Side-chain choices in a minibinder against a CheW-like domain

A leucine on a target loop, met by side chains from two binder helices, is the landmark of this site. The target is a CheW-like domain-containing protein from Pseudomonadota, possibly just one domain of it, and the binder is a 65-residue, three-helix miniprotein. All structures and binding changes here are computed predictions, not measurements.

Target sequence: MARAGKLNLRAFQQELATRLAAKTTAQVEQSRLGLACAGSQWLIRLADAGEVIAVPTVATVPLTRSWYLGIANIRGNLYSIIDFGGFLGHEVQPSAHGTAPARLVLFGPRVGELRAGLVVERVLGLRNLVELVRGDSASHAPAWYGARWTDREGGMWQEIDLALLARDPGFLQVGV

Starting binder: MSEEDRIVREFLAKALKKLRKKPLKEIPESDLEELDEAAEKREGKVRKLMEKFIKQLKKVVKEAQ

Predicted structure:
């Protein structure tokens, strides 16, 4: 009957599991969530994103900026709901031409204590930075802009830092 | 910005900050009554805007309960 080097196989399997866990951790840090909003494509760190859900019923708040849609109950907690396109300096935009509804991307726990969500036109799925080419930085960009990236099809992506956005004075000042 | 708008804005910010600290189902009726009382101390535009907000907030709180 066959003789097995079972002790070597167990050590190999443990080493393989460790490498897969480390690679998975590295893949998460290199992973971005792609978003379509305001005629542009955006990347946020996957680790900074919370749930992606349908836009809930939103209660408006008087004397707030047009891009501050209001407040909502999400799983029993009060969230601020932000029209991200409107915040970027565009008019509030409903989903255009699409059969896909608008989506709400919640800030995750790594962003901090702020309970907020960004309404975007579409969620475009995961992108891995190792498959993208870093481009020139935008001039005169907000502090919460990150690098620019180009995909293999020539698509342009603007990275943004949700942790910096969550502390940005312009984002936090929702009253008019 | 008018002084009236500043008064309303400060009320909104204070109320939202306080109510974001705990789950909506744990917000007692007395907290909502305090908001009503604050609005009742005001008149005109300020009171109307405060009452509009309180109505919206109560809707959100009631949905959680």
């Amino acid at each position: 009957m066959a003789r097995a080097g079972k002790l070597n196989l167990r050590a190999f399997q443990q080493e393989l599991a460790t490498r897969l866990a480390a690679k998975t951790t590295a893949q998460v840090e290199q992973s971005r969530l792609g978003l379509a909003c305001a005629g542009s494509q955006w990347l946020i760190r996957l680790a900074d994103a919370g749930e992606v859900i349908a836009v809930p019923t939103v209660a408006t708040v008087p004397l707030t900026r047009s891009w501050y849609l209001g407040i909502a109950n999400i799983r029993g907690n009060l969230y601020s709901i932000i029209d991200f396109g409107g915040f970027l300096g565009h008019e509030v935009q409903p989903s255009a031409h699409g059969t896909a509804p608008a989506r709400l991307v919640l800030f995750g726990p790594r962003v901090g204590e702020l309970r907020a969500g960004l309404v975007v036109e579409r969620v475009l799925g995961l992108r891995n930075l190792v498959e993208l080419v870093r481009g020139d930085s935008a001039s005169h960009a907000p502090a919460w802009y990150g690098a620019r990236w180009t995909d293999r099809e020539g698509g342009m992506w603007q990275e943004i830092d949700l942790a910096l956005l969550a502390r940005d004075p312009g984002f936090l000042q929702v009253g008019v | 910005m008018s002084e009236e708008d500043r008064i309303v804005r400060e009320f909104l910010a204070k109320a939202l900050k306080k109510l974001r600290k705990k789950p909506l189902k744990e917000i007692p009726e007395s907290d909502l009554e305090e908001l009503d009382e604050a609005a009742e101390k005001r008149e005109g535009k300020v009171r109307k805007l405060m009452e509009k907000f309180i109505k919206q907030l109560k809707k959100v709180v009631k949905e959680a309960q």

That leucine is the target's L63. From its loop, the site extends across the target strands carrying I71, N73 and L78. Each mutant is made from the running best, initially the starting binder, and compared with it. Changes always refer to binder residues.

L24P alters a loop leucine that rests against the target's N73, G76, N77 and L78 and shares a backbone hydrogen bond with G76. It is predicted to impair binding. No reliable pose emerges, but proline lacks a backbone NH and restricts the loop, either of which could disturb that pairing.

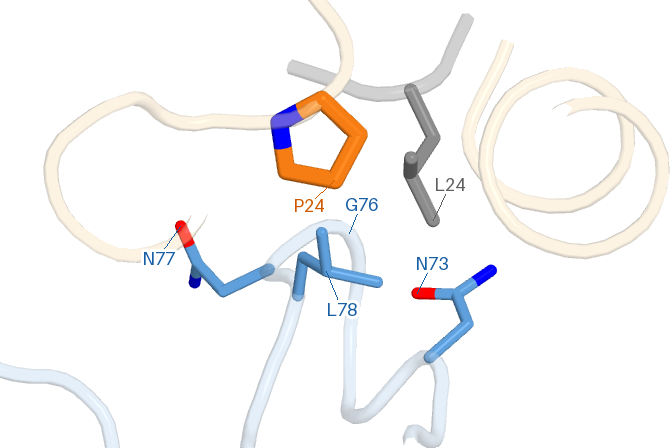
L24P beside target N73, G76, N77 and L78, with the old side chain gray, the new one orange and the target's residues blue. These views use one predicted model apiece and draw its polar contacts as dashes; only those that persist from model to model count as bonds in the text.

L24T puts threonine in place of the same leucine beside target G76. This is also expected to hurt, and the binder's placement is uncertain. Threonine keeps the NH, so the two results together suggest that leucine's shape and nonpolar bulk matter.

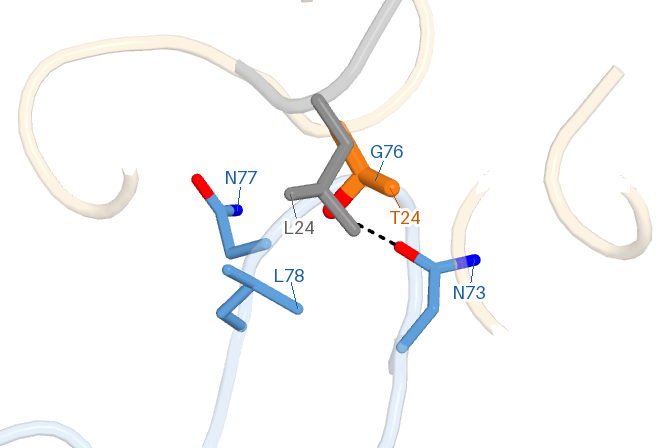
L24T beside target N73, G76, N77 and L78.

R9V replaces a helix 1 arginine lying against target G175. It is predicted to improve binding greatly and becomes the running best. V9 meets target L63, while binder Q56 gains a hydrogen bond to target T60 and binder V60 reaches target A72. A compact hydrophobic group probably suits L63 better than a long, charged one.

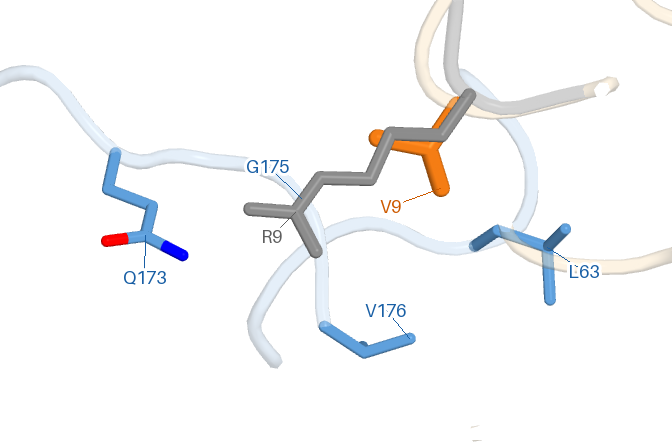
R9V with target L63, Q173, G175 and V176.

Q56M changes the helix 3 glutamine that touches target A59 and hydrogen-bonds to T60, including its backbone. The swap is predicted to be very harmful. Methionine touches both residues but makes neither hydrogen bond, and binder V60 loses target A72. The amide seems to be what counts here.

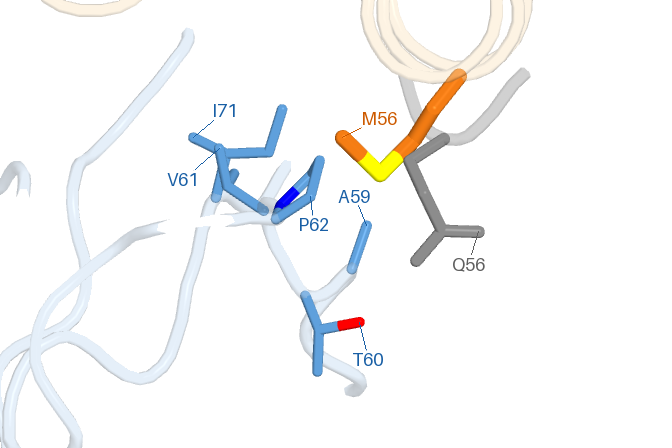
Q56M with target A59, T60, V61, P62 and I71.

A39V enlarges a helix 2 alanine that has no lasting contact with the target. It is expected to hurt badly. Valine makes no steady contact either, yet binder Q56 loses a hydrogen bond to target T60 and binder V60 loses target A72. The effect looks indirect, perhaps a shift in how the helices fit together.

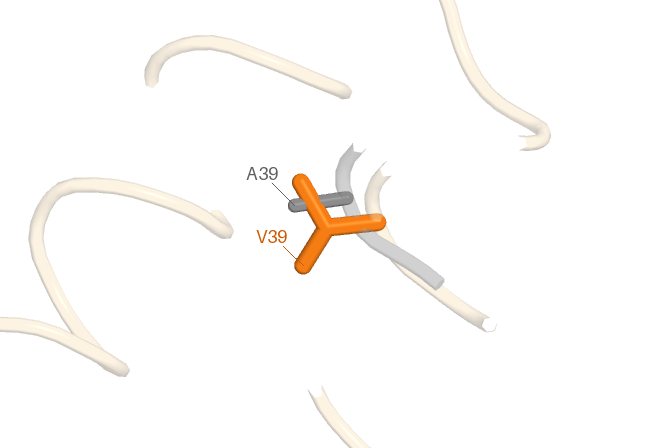
A39V, with no target residue near enough to draw.

V8I, L19V and L57Y come together. V8 sits against target L63, L19 grazes target L78, and L57 grazes target I71 and L78. The mutant is predicted to impair binding severely. Without a dependable pose, contacts cannot say which change is responsible.

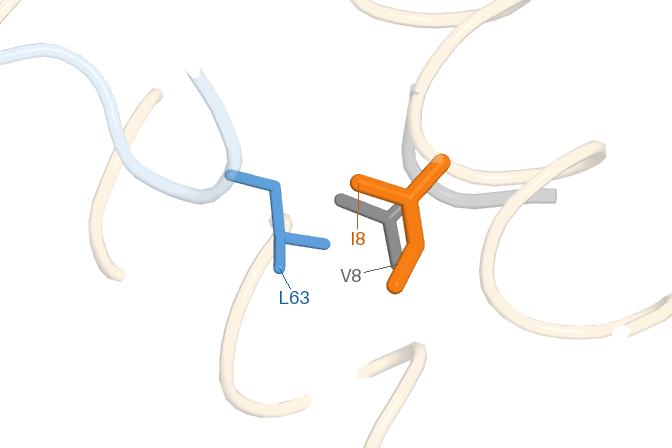
V8I beside target L63.

The next mutant combines R20F, F53Y and A64Q. R20 leans on target L78 and bonds through its own backbone to target R115, F53 covers target V61 and P62, and A64 brushes target N73. The set is predicted to be very harmful. The complex cannot be modelled with confidence, so the cause stays open.

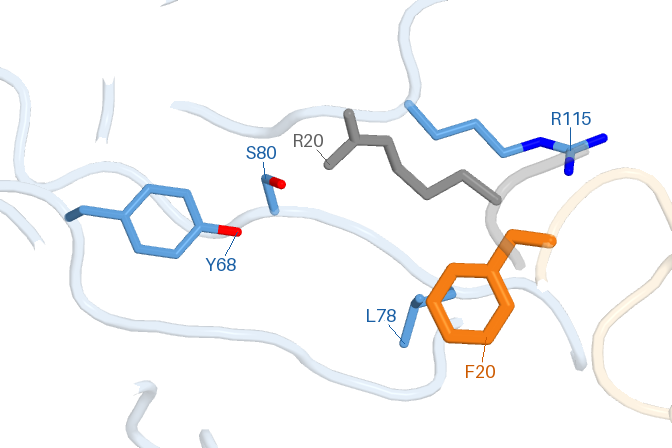
R20F, laid onto the earlier design's pose, with target Y68, L78, S80 and R115.

R20Q alone changes that arginine beside target L78 and R115. It is expected to help a great deal, and joins R9V in the running best. Glutamine keeps the L78 contact and hydrogen-bonds to target S80 and the backbones of L78 and R115. Binder L57 settles onto target L78, while binder L16 loosens from target I71. An amide both donates and accepts hydrogen bonds, which likely suits these strands.

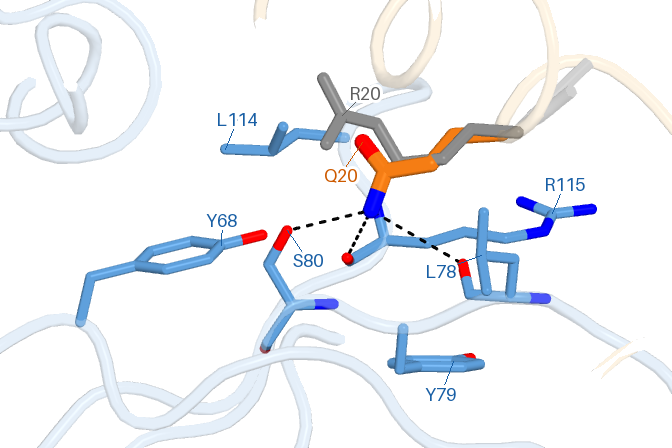
R20Q with target Y68, L78, Y79, S80, L114 and R115.

K14E, Q20R and Q56A alter a lysine with no steady target contact and the glutamines bonded around target S80 and T60. Together they are predicted to impair binding sharply. R20 bonds to target S80, but its side chain misses the target backbone, and A56 only skims target A59, T60 and I71. Losing both amides is the likely cause, in line with the single changes at those positions, though K14E is not tested alone.

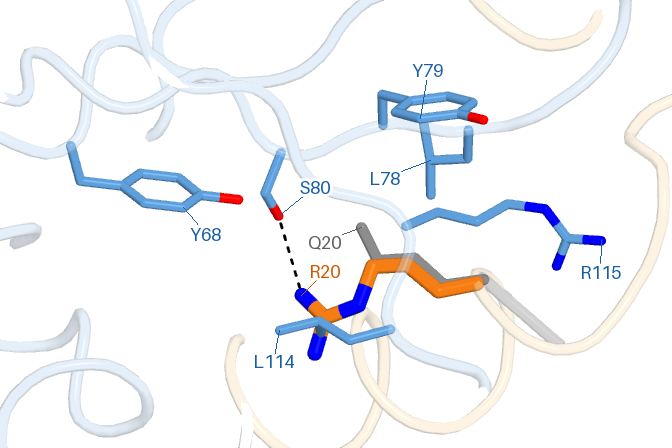
Q20R with target Y68, L78, Y79, S80, L114 and R115.

V8R, L24F and F53D replace the residues resting on target L63, on the turn around G76, and on V61 and P62, respectively. This combination is expected to hurt considerably. It gives no trustworthy pose, though placing charges against a nonpolar loop is plausibly costly.

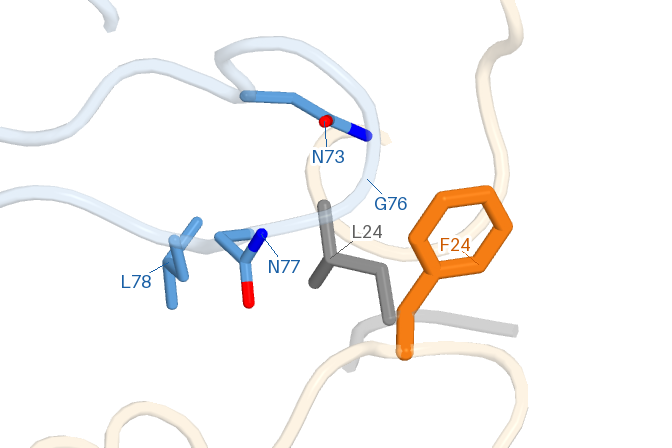
L24F beside target N73, G76, N77 and L78.

E33K, L49F and L57I involve a helix 2 glutamate with no steady partner on the target and the leucines touching target L63 and L78. The mutant is predicted to be highly harmful. F49 still meets L63 and I57 shifts to target I71, but binder D5 and V9 lose L63 and binder F53 loses target P62. The larger ring may crowd that loop, although the changes are not separated.

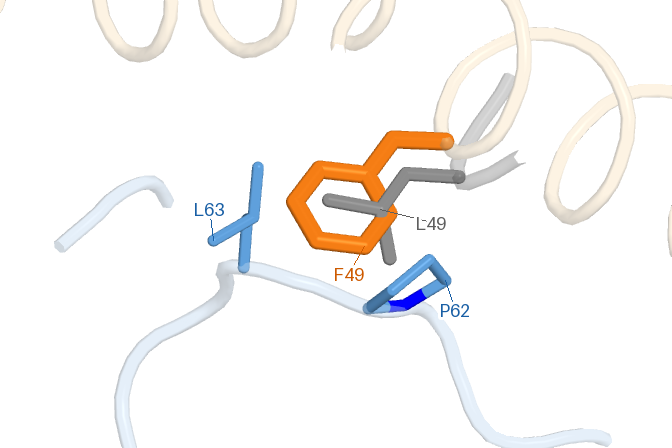
L49F beside target P62 and L63.

F53L exchanges the ring over target V61 and P62 for leucine. It is predicted to impair binding. Leucine keeps both contacts, but binder D5 and V9 lose target L63 and binder Q56 loses target A59. Phenylalanine may help seat the surrounding interface.

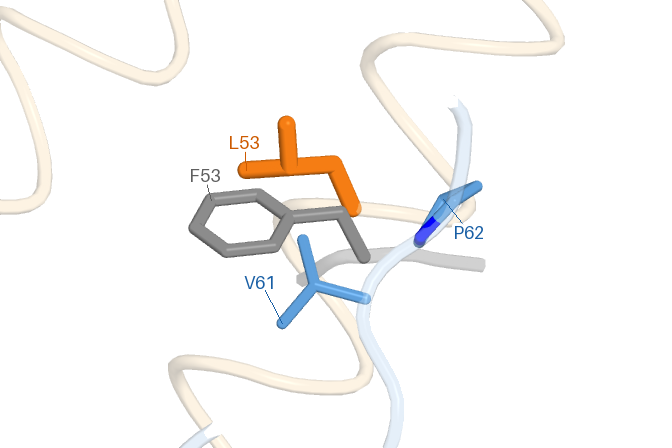
F53L beside target V61 and P62.

Q20F replaces the glutamine bonded to target L78, S80 and R115. It is expected to hurt substantially. The ring touches target I71, L78, Y79 and R115, but the only hydrogen bond left runs from its backbone to R115, and binder L49 and F53 lose target L63 and V61, respectively. Extra nonpolar contact apparently cannot replace the amide's bonds.

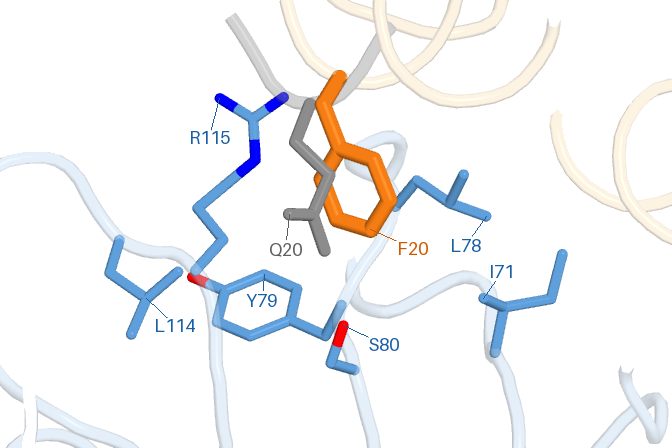
Q20F with target I71, L78, Y79, S80, L114 and R115.

Q20F, L24P and Q56I together change the residues bonded to target S80, G76 and T60. The mutant is predicted to be very harmful. Its pose is unresolved, but the result agrees with the single changes at all three positions.

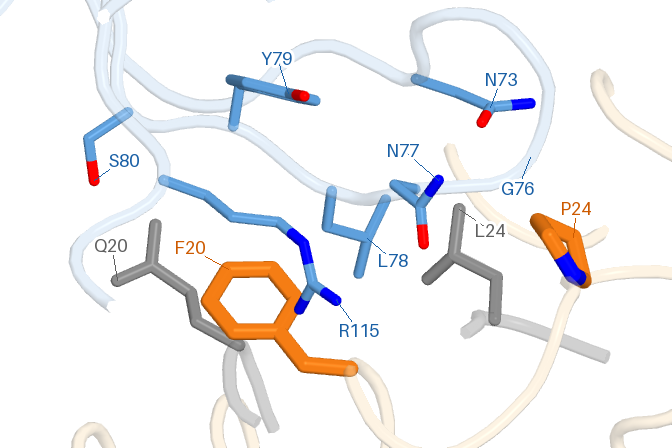
Q20F and L24P with target N73, G76, N77, L78, Y79, S80 and R115.

M1L, L16I and L19F alter the first residue, which touches target V176, and two helix 1 leucines. L16 lightly brushes target Y68, I71 and L78, and L19 only L78. This set is predicted to be helpful and becomes the running best. L1 keeps V176, I16 sits against I71, and F19 still just grazes L78. Binder L57 also gains target I71, and binder Q20 lies against target R115. Closer packing around I71 may explain the gain, but no single change can be credited.

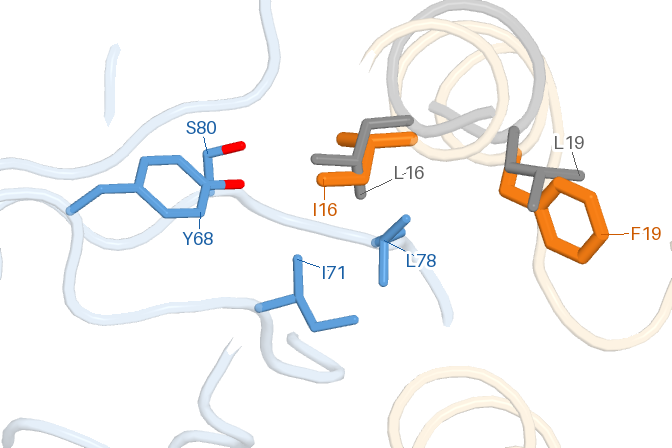
L16I and L19F with target Y68, I71, L78 and S80.

V9M, V60M and E63N come as a set. Here V9 touches target L63 and G175, V60 covers target I71, A72, N73 and L78, and binder E63 skims target N73. The mutant is expected to hurt. M9 adds target V176, but M60 keeps only I71 and A72, N63 has no steady contact, and binder L24 loses target L78. A poorer fit on the strands may outweigh the added contacts.

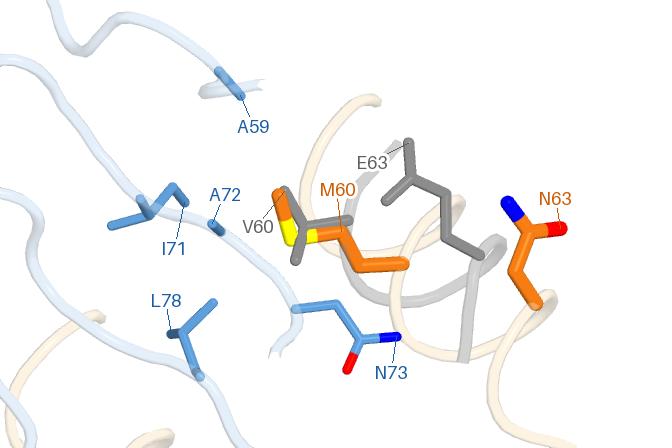
V60M and E63N with target A59, I71, A72, N73 and L78.

The best design overall carries M1L, R9V, L16I, L19F and R20Q. It is predicted to bind far better than the start, with a confidently modelled interface.

Final binder: LSEEDRIVVEFLAKAIKKFQKKPLKEIPESDLEELDEAAEKREGKVRKLMEKFIKQLKKVVKEAQ

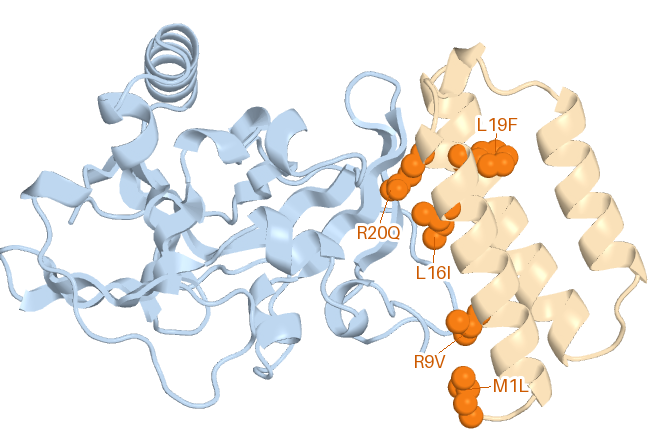
The whole final complex, with the target pale blue, the binder pale orange and side chains that differ from the start as orange spheres.

For this target, the predictions favor nonpolar cover over two patches. The target loop from V61 to L63 takes binder V8, V9, L12, L49 and F53, with valine preferred to arginine at 9 and phenylalanine to leucine at 53. The strand surface around target I71 and L78 takes the aliphatic side chains of binder I16, L57 and V60.

They also favor well-placed hydrogen bonds: glutamine at binder position 20 for target S80 and the nearby backbone, glutamine at 56 for target T60, and leucine at 24 with its backbone paired to target G76. They argue against trading either glutamine for a hydrophobic residue, putting proline or threonine at 24, or replacing binder A39 with valine, even though it lies outside the interface. Less certainly, since these changes come only in combinations, they disfavor charges at binder positions 8 and 53 and extra bulk at 49 and 60.